# Tuning a nanobody against a SIR2-like domain-containing protein

The target was a SIR2-like domain-containing protein from Eubacterium: MDSTNKNVEYSTPEELCEAIRADIDTYDGILIGFGTELFRQKNTDIDEVLNNLAGYLEHKNYFIISSVKDDVLRRSEINQKRIVCPYLAEAGSEPDNNAGKEAVKDEESTENGDDSISGDKSIIDENKQWELYNKWLSGTLAKKLLVIELGEGFNNPNLIKWPFERIVMINEKAHFYRIHSMFYQIAPELKEKSVTYKADSYEILKMLVNIVK

The starting nanobody, numbered sequentially along its chain: QVQLVESGGGSVQAGGSLRLSCAASGRTVSELGFAWFRQAPGKERENVAVINMWLDRPYYAESVKGRFTISRDNAKNTVYLQMNSLKPEDTAVYYCAAVPEYEDGLVYYKSDYYWGQGTQVTVSS

This is the structural model for those sequences.
């Protein structure tokens, strides 16, 4: 029996983050969706925030899916086998562009970005990661699944926005957080399992991973 | 393939109304998710309204909620955006966009929108 506080409105971002942290500690799996609001140019500390998240998620059972089209997640300290970025597969026709900082280092040392095609360094086969994501997600159907959507609008609705609602509807034990400055609305059928919060998702993520306090 | 043609744009005074139409061909509108986007001069393109197939529920940007209504007419293979209580801030090129909605298993397949050419909406103060 889950608590009645799943429908609670949170007055402050601190209260929201404390609730998310408590759920991260008690759920069997954590599915996180990263949308484009997190990766706006003005979010200059995003690399530090993602590395703090890596430490926070250490030893948790999670998977991260993102609509990102550059290497921001792939250059982070987050466990790379727990990330899928399907739009990097499309950009992967030019693998050096999106791995510019990492690929620049590789290209300088080797003169050819192609000798990193072995997949043992900075190049991830996103199609393989997509298969791992599907398998991981299927394994959560009978478990307590925490679903966290951060900063996703409708630019790529078939990746996070619509599938996360279906996942939450299908898994009877799922609990859902949706955070966005504009697109935090939830389908009425999901309200009883969901917390929505109107906020800049980047600021919420920064606060969430600031666990020193 | 999906082709989209917008119409119904124009100029109105603040407080007025316009209805945009998006005629689809190549696929039926009942098989697609639809979105309206807008782009004001010097600004990024932004989503203002979405309707999906699976839940048949509209979603609205906060800035237009209560003023704009997205709907579809399957018989005419057309999607509409009814815009009421228009403000000068609503001045933009409005684009219709469509995406197939794949509901296979637990995850959808990624896909990009098909885009219309856009229609200008100008709201004078």
């Amino acid at each position: 029996m889950d608590s009645t506080n799943k429908n609670v409105e949170y007055s402050t971002p601190e209260e929201l983050c404390e609730a998310i942290r408590a759920d991260i500690d008690t759920y069997d799996g954590i599915l996180i969706g990263f949308g484009t609001e997190l990766f706006r140019q003005k979010n200059t500390d995003i690399d530090e925030v993602l590395n703090n998240l890596a430490g926070y998620l250490e030893h948790k059972n999670y998977f991260i899916i993102s609509s990102v089209k550059d290497d921001v997640l792939r250059r982070s300290e987050i466990n790379q086998k727990r990330i899928v970025c399907p739009y990097l597969a499309e950009a992967g026709s030019e693998p050096d562009n999106n791995a510019g900082k990492e690929a620049v280092k590789d290209e300088e040392s080797t003169e050819n970005g192609d000798d990193s095609i072995s997949g043992d360094k900075s190049i991830i086969d996103e199609n393989k990661q997509w298969e791992l994501y599907n398998k991981w997600l299927s394994g959560t159907l009978a478990k307590k699944l925490l679903v966290i959507e951060l900063g996703e609008g409708f630019n790529n609705p078939n990746l996070i926005k619509w599938p996360f609602e279906r996942i939450v509807m299908i898994n009877e034990k799922a609990h859902f957080y949706r955070i966005h400055s504009m697109f935090y609305q939830i389908a009425p059928e999901l309200k009883e399992k969901s917390v929505t919060y109107k906020a800049d998702s980047y600021e919420i993520l920064k606060m969430l991973v600031n666990i020193v306090k | 393939q999906v082709q989209l043609v917008e119409s119904g744009g124009g100029s109105v005074q603040a407080g007025g109304s316009l209805r945009l139409s998006c005629a689809a061909s190549g696929r039926t509108v009942s098989e697609l998710g639809f979105a309206w986007f807008r782009q004001a001069p010097g600004k990024e393109r932004e989503n203002v309204a979405v309707i999906n197939m699976w839940l048949d529920r509209p979603y609205y940007a906060e800035s237009v909620k209560g003023r704009f209504t997205i709907s579809r007419d399957n018989a005419k293979n057309t999607v509409y955006l009814q815009m009421n209580s228009l403000k000068p801030e609503d001045t933009a090129v409005y684009y219709c966009a469509a995406v197939p909605e794949y509901e296979d298993g637990l995850v959808y397949y990624k896909s990009d929108y098909y885009w219309g050419q856009g229609t200008q909406v100008t709201v004078s103060s």

The structures and binding effects described here, however plausible, were computed rather than measured.

## The CDR3 and CDR2 contacts

The first trial put Y113->M in the binder's CDR3, and the target was predicted to be engaged worse than by the parent sequence, meaning the best design so far. The tyrosine had hydrogen-bonded to the backbone of target F154 and rested against N155 and P157. Methionine, lacking the hydroxyl, kept only P157. The binder also shifted, and its R57 lost a salt bridge to target E189.

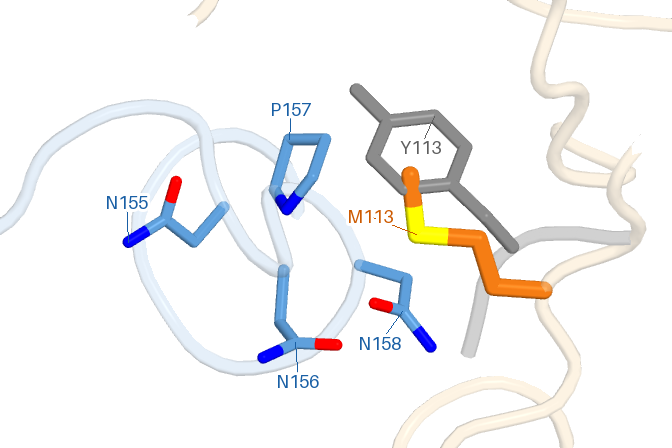
Y113->M near target N155, P157 and N158, with the old side chain gray, the new one orange and target residues blue. In every panel, a dashed line is a polar contact in that particular model; the discussion ignores those that don't recur across predictions.

In terms of predicted binding, L106->N made the binder far inferior to the parent sequence. This CDR3 leucine had sat against a greasy patch formed by target L137, L141 and I170. A polar amide may have suited that setting poorly, though no reliable bound structure emerged to show how.

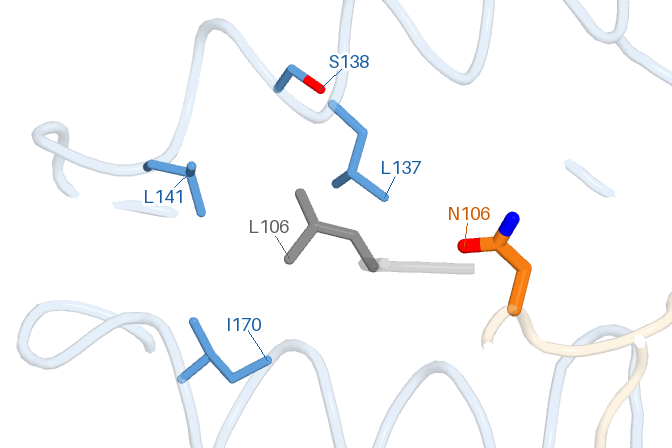
L106->N beside target L137, L141 and I170.

For Y59->G, in CDR2, the prediction was much weaker binding. The tyrosine had leaned on target F154 and hydrogen-bonded to E165. Glycine has no side chain for either job and may also have loosened the backbone. The variant could not be placed on the target with confidence.

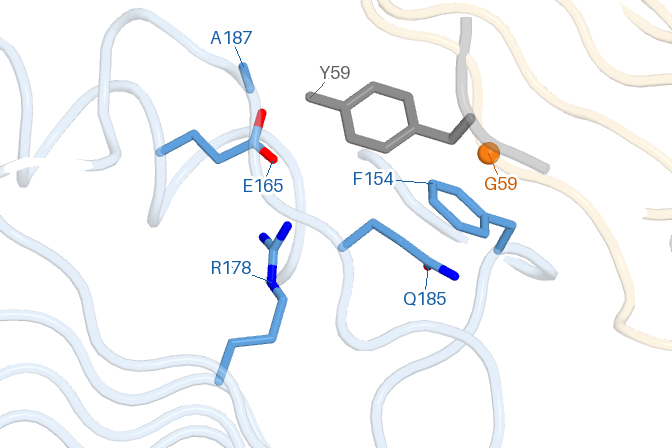
Y59->G with target F154, E165 and Q185.

What Y108->F did to predicted binding was leave it about as it was, so the tyrosine stayed. In CDR3, both rings touched target P163 and R166, while phenylalanine exchanged N158 for L137 and I167. The hydroxyl appeared dispensable.

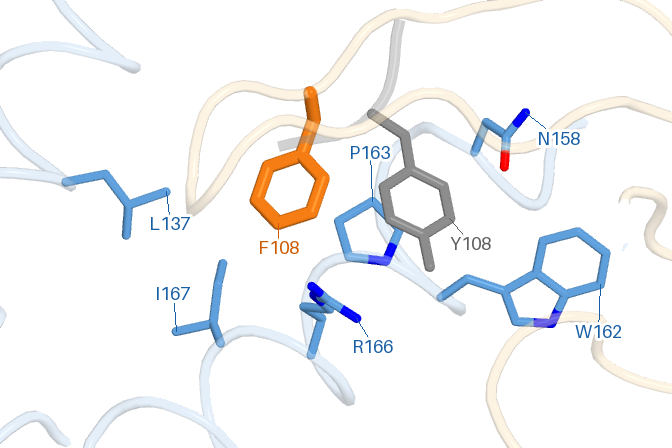
Y108->F among target L137, N158, P163, R166 and I167.

With Y108->D in place, the target was expected to be engaged far worse than by the parent sequence. Aspartate could in principle pair with target R166, but no convincing complex formed. Given that phenylalanine was tolerated, losing the ring or putting a charge in its place was the likely problem.

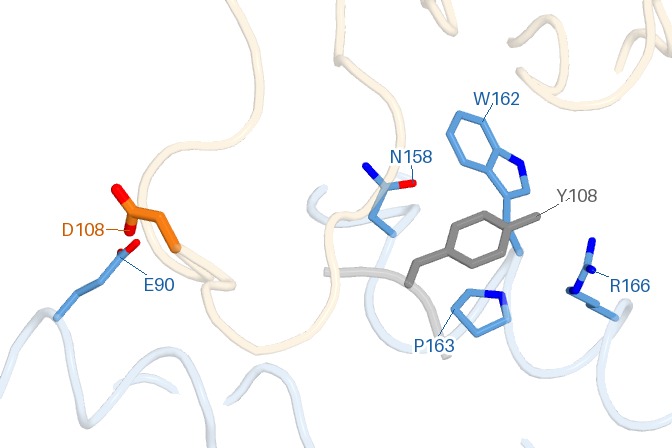
Y108->D near target N158, P163 and R166.

As a binder, the N52->I variant was predicted to be far inferior. The small, polar CDR2 asparagine had lain against target W162. A hydrophobic side chain is often a good neighbour for tryptophan, yet isoleucine left the binding arrangement unresolved, with no new contacts to explain why.

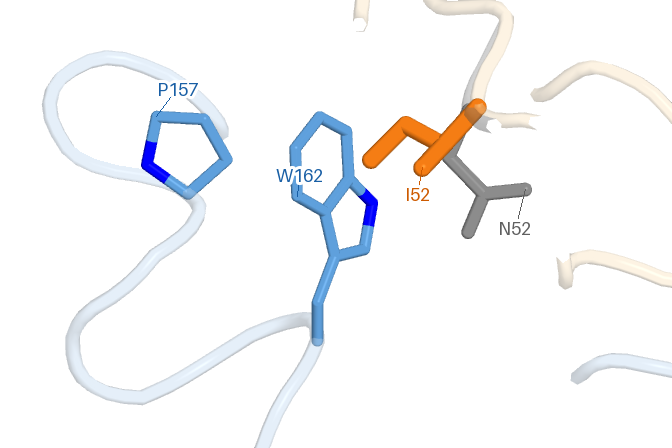
N52->I beside target P157 and W162.

The computed verdict on Y113->L was greatly weakened binding, with no trustworthy placement on the target. Like methionine, leucine could offer neither the hydrogen bond to the target's F154 backbone nor a flat ring against N155 and P157. Hydrophobic bulk alone seemed insufficient here.

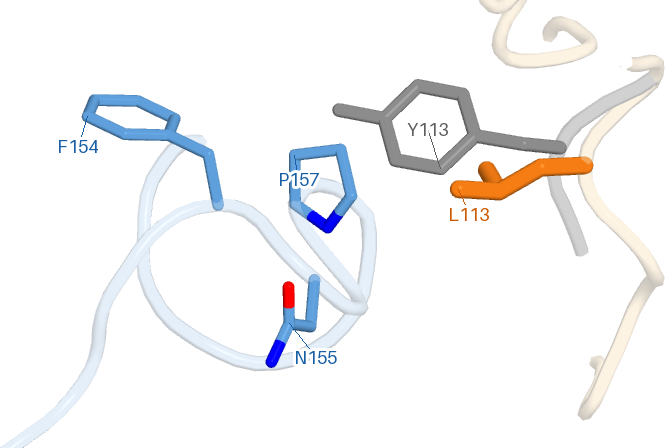
Y113->L with target F154, N155 and P157.

## CDR1 and CDR2, from target W162 to P188

The modelled effect of G33->Y, in CDR1, was to weaken binding. Glycine had only grazed target W162, and tyrosine made fuller contact. Some other contacts formed too, but binder E101 came off W162, while binder L106 and K110 left target I170 and Y87, respectively. The added bulk may have disturbed the seating of CDR3.

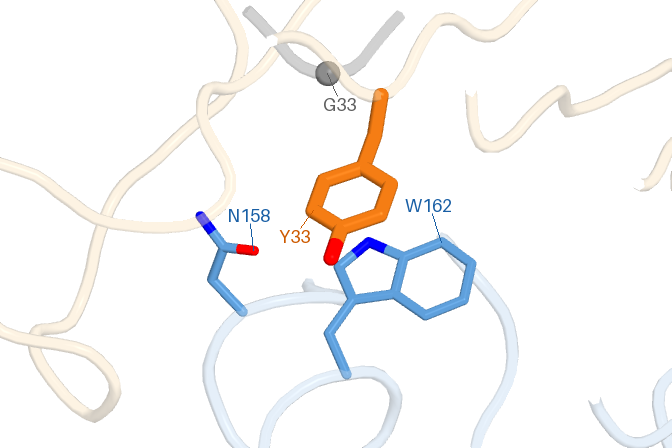
G33->Y beside target N158 and W162.

With N52->V in place, predicted engagement was far worse than the parent sequence's. As with isoleucine, no dependable complex emerged. Both replacements are nonpolar and branch close to the backbone, so the spot beside target W162 may have needed asparagine's shape, its polarity or both.

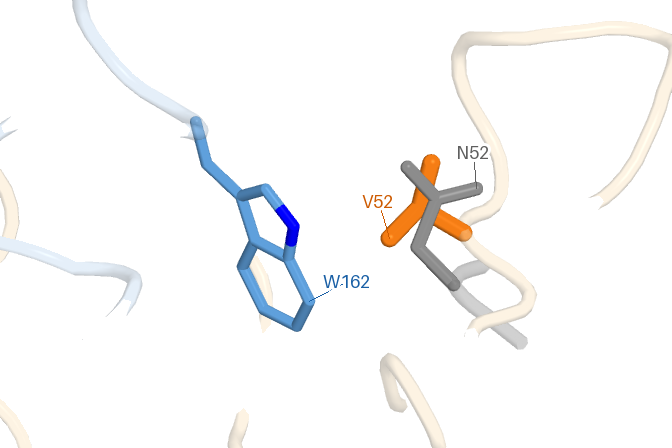
N52->V next to target W162.

In terms of expected binding, R57->Y made the binder superior to the parent sequence. The CDR2 arginine had touched target P188 and formed a salt bridge with E189. Tyrosine gave up that bridge but lay along target I186, A187 and P188, hydrogen-bonding to the I186 backbone. A ring with a polar tip plausibly suited this stretch of nonpolar side chains and accessible backbone.

The binder shifted as well, bringing its L55 against target E189 and taking its L106 off target I170. R57->Y was carried forward into the parent sequence.

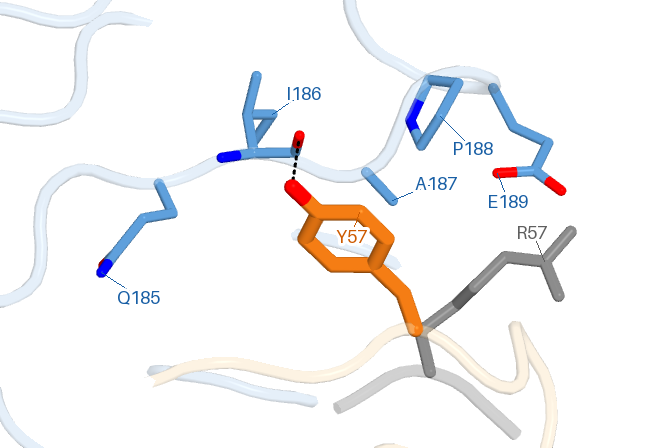
R57->Y along target I186, A187, P188 and E189.

## The patches around target L137 and F154

For L106->M, the prediction was essentially unchanged binding, and leucine was retained. By now the leucine touched only target L137, and methionine found no lasting partner. The binder settled differently, with its Y109 meeting target P86 and W130, which may have offset the loss.

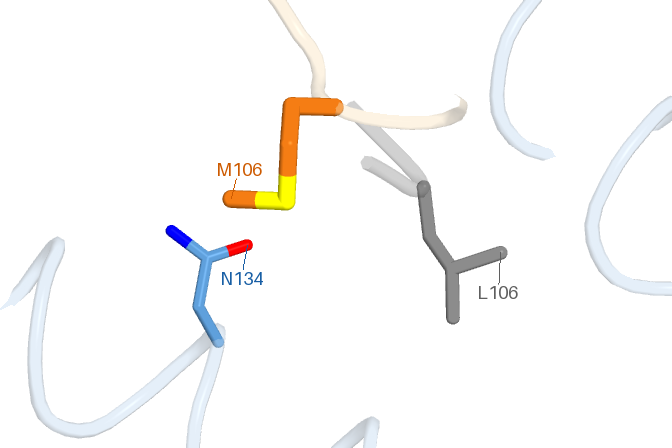
L106->M near target N134.

Y59->M left modelled binding roughly where it was and was not adopted. Despite some repositioning, methionine preserved the tyrosine's contacts with target F154 and Q185, though not its hydrogen bond to E165. Set beside the glycine trial, this suggested that filling the space mattered more than making that bond.

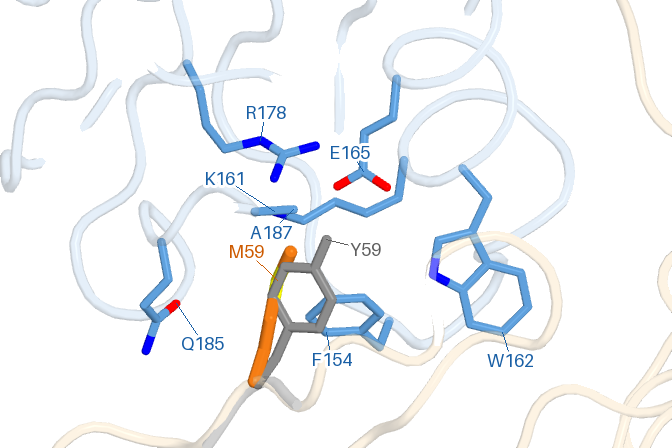
Y59->M among target F154, E165 and Q185.

With V50->Q in CDR2, the target was predicted to be held far less well. Valine had simply rested on target F154. Glutamine also reached P157 and W162, and hydrogen-bonded to W162 and the F154 backbone. However, the binder moved: its Y57 lost the bond to target I186, and its framework residues N47 and A61 left target F183. That rearrangement, or the cost of burying an amide, may have outweighed the local gains.

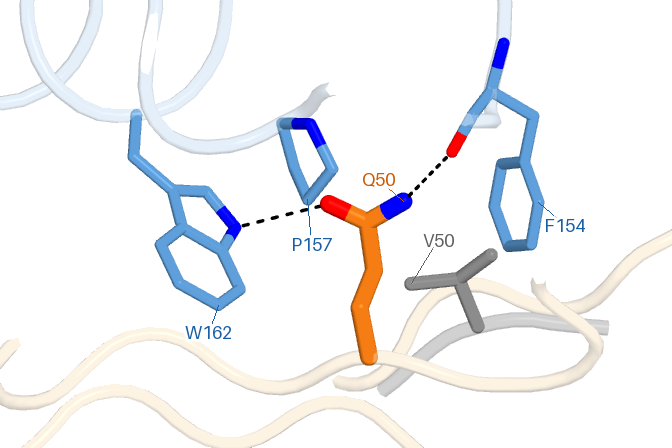
V50->Q with target F154, P157 and W162.

In computed binding, L106->F put the binder on par with the parent sequence, which was kept. Phenylalanine lost the contact with target L137 and merely brushed N134. Together with methionine, it suggested that the L137 contact was dispensable in this background. The earlier asparagine result might have reflected polarity or the different parent sequence.

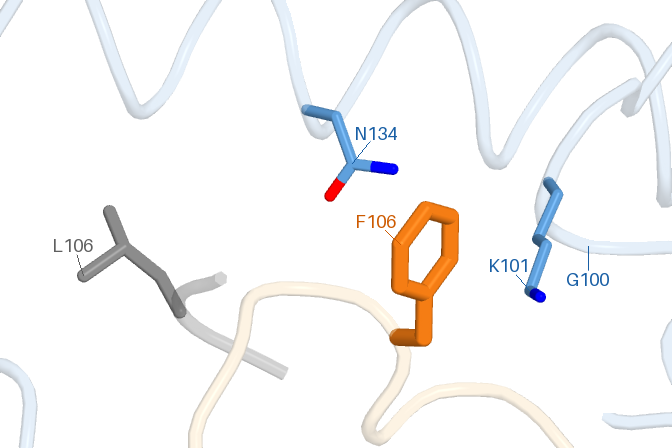
L106->F near target G100, K101 and N134.

## The loops facing target R166 and W162

The prediction for E103->K, in CDR3, was improved binding. Glutamate had formed a salt bridge with target R166, whereas lysine made no persistent contact, so the local picture did not explain the gain. Reversing the charge may instead have favored another seating of the binder. Its N47 left target F183 to touch F154 and hydrogen-bond to that residue's backbone, and its V50 reached target P157, while its Y59 and Y60 let go of target Q185. The parent sequence now carried R57->Y + E103->K.

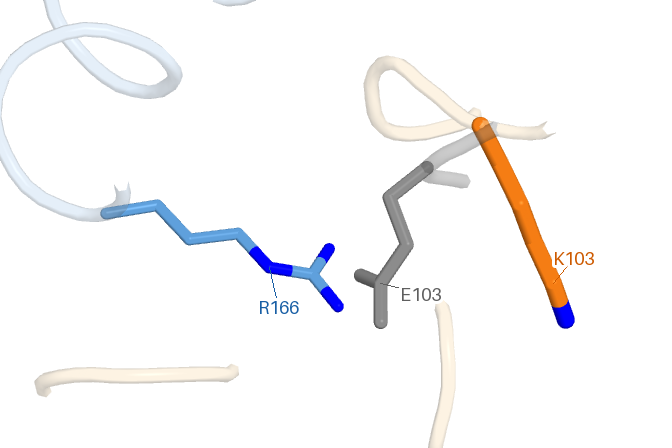
E103->K beside target R166.

What G33->L did to predicted binding was weaken it sharply. Leucine pressed on target W162, which glycine had hardly reached, and partly reversed the previous shift. Binder N47 returned to target F183 and lost its F154 backbone bond, while binder V50 and Y57 left target P157 and I186, respectively. As with tyrosine, bulk here seemed to displace contacts elsewhere.

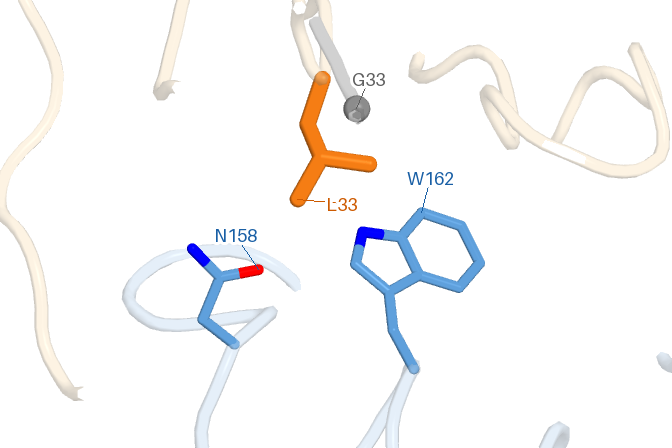
G33->L next to target N158 and W162.

With V99->I in CDR3, the target was expected to be engaged about as well as by the parent sequence, and valine stayed. Isoleucine kept the contacts with target N158 and W162 and added P157. Binder V50 lost P157 in turn, so the extra carbon apparently traded one contact for another.

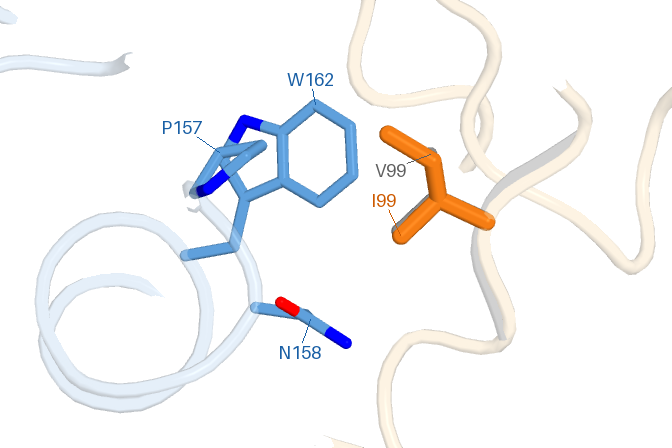
V99->I among target P157, N158 and W162.

## The interface as a whole

The best design carried R57->Y + E103->K and was predicted to bind far better than the starting nanobody, with a confidently modelled interface: QVQLVESGGGSVQAGGSLRLSCAASGRTVSELGFAWFRQAPGKERENVAVINMWLDYPYYAESVKGRFTISRDNAKNTVYLQMNSLKPEDTAVYYCAAVPEYKDGLVYYKSDYYWGQGTQVTVSS

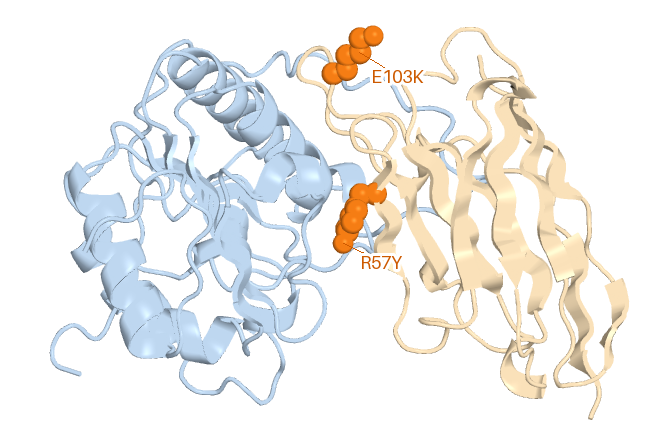
The final complex, with the target pale blue, the binder pale orange and the side chains from R57->Y + E103->K as orange spheres.

The predictions favored a binder that covered target F154 and W162 without crowding them. On the binder, that meant glycine at 33, a compact nonpolar valine at 50, asparagine at 52, a substantial side chain such as tyrosine or methionine at 59, and valine or isoleucine at 99. Tyrosine at 57 extended the interface along target I186 to P188.

In CDR3, they favored lysine over glutamate at 103, a hydrophobic residue at 106, an aromatic ring at 108 and tyrosine at 113. The last two preferences were tested only in the starting design. In the final complex, binder Y113 and the Y108 backbone hydrogen-bonded to target N158, while binder Y102 covered target W130, N134 and P163.

The models argued against bulk at binder position 33, glutamine at 50, branched hydrophobic residues at 52, glycine at 59, asparagine at 106, aspartate at 108 and aliphatic replacements at 113. Both retained substitutions gave up a salt bridge, and several that added local contacts lowered predicted binding, so the seating of the whole nanobody appeared to matter more than the gains of any one side chain.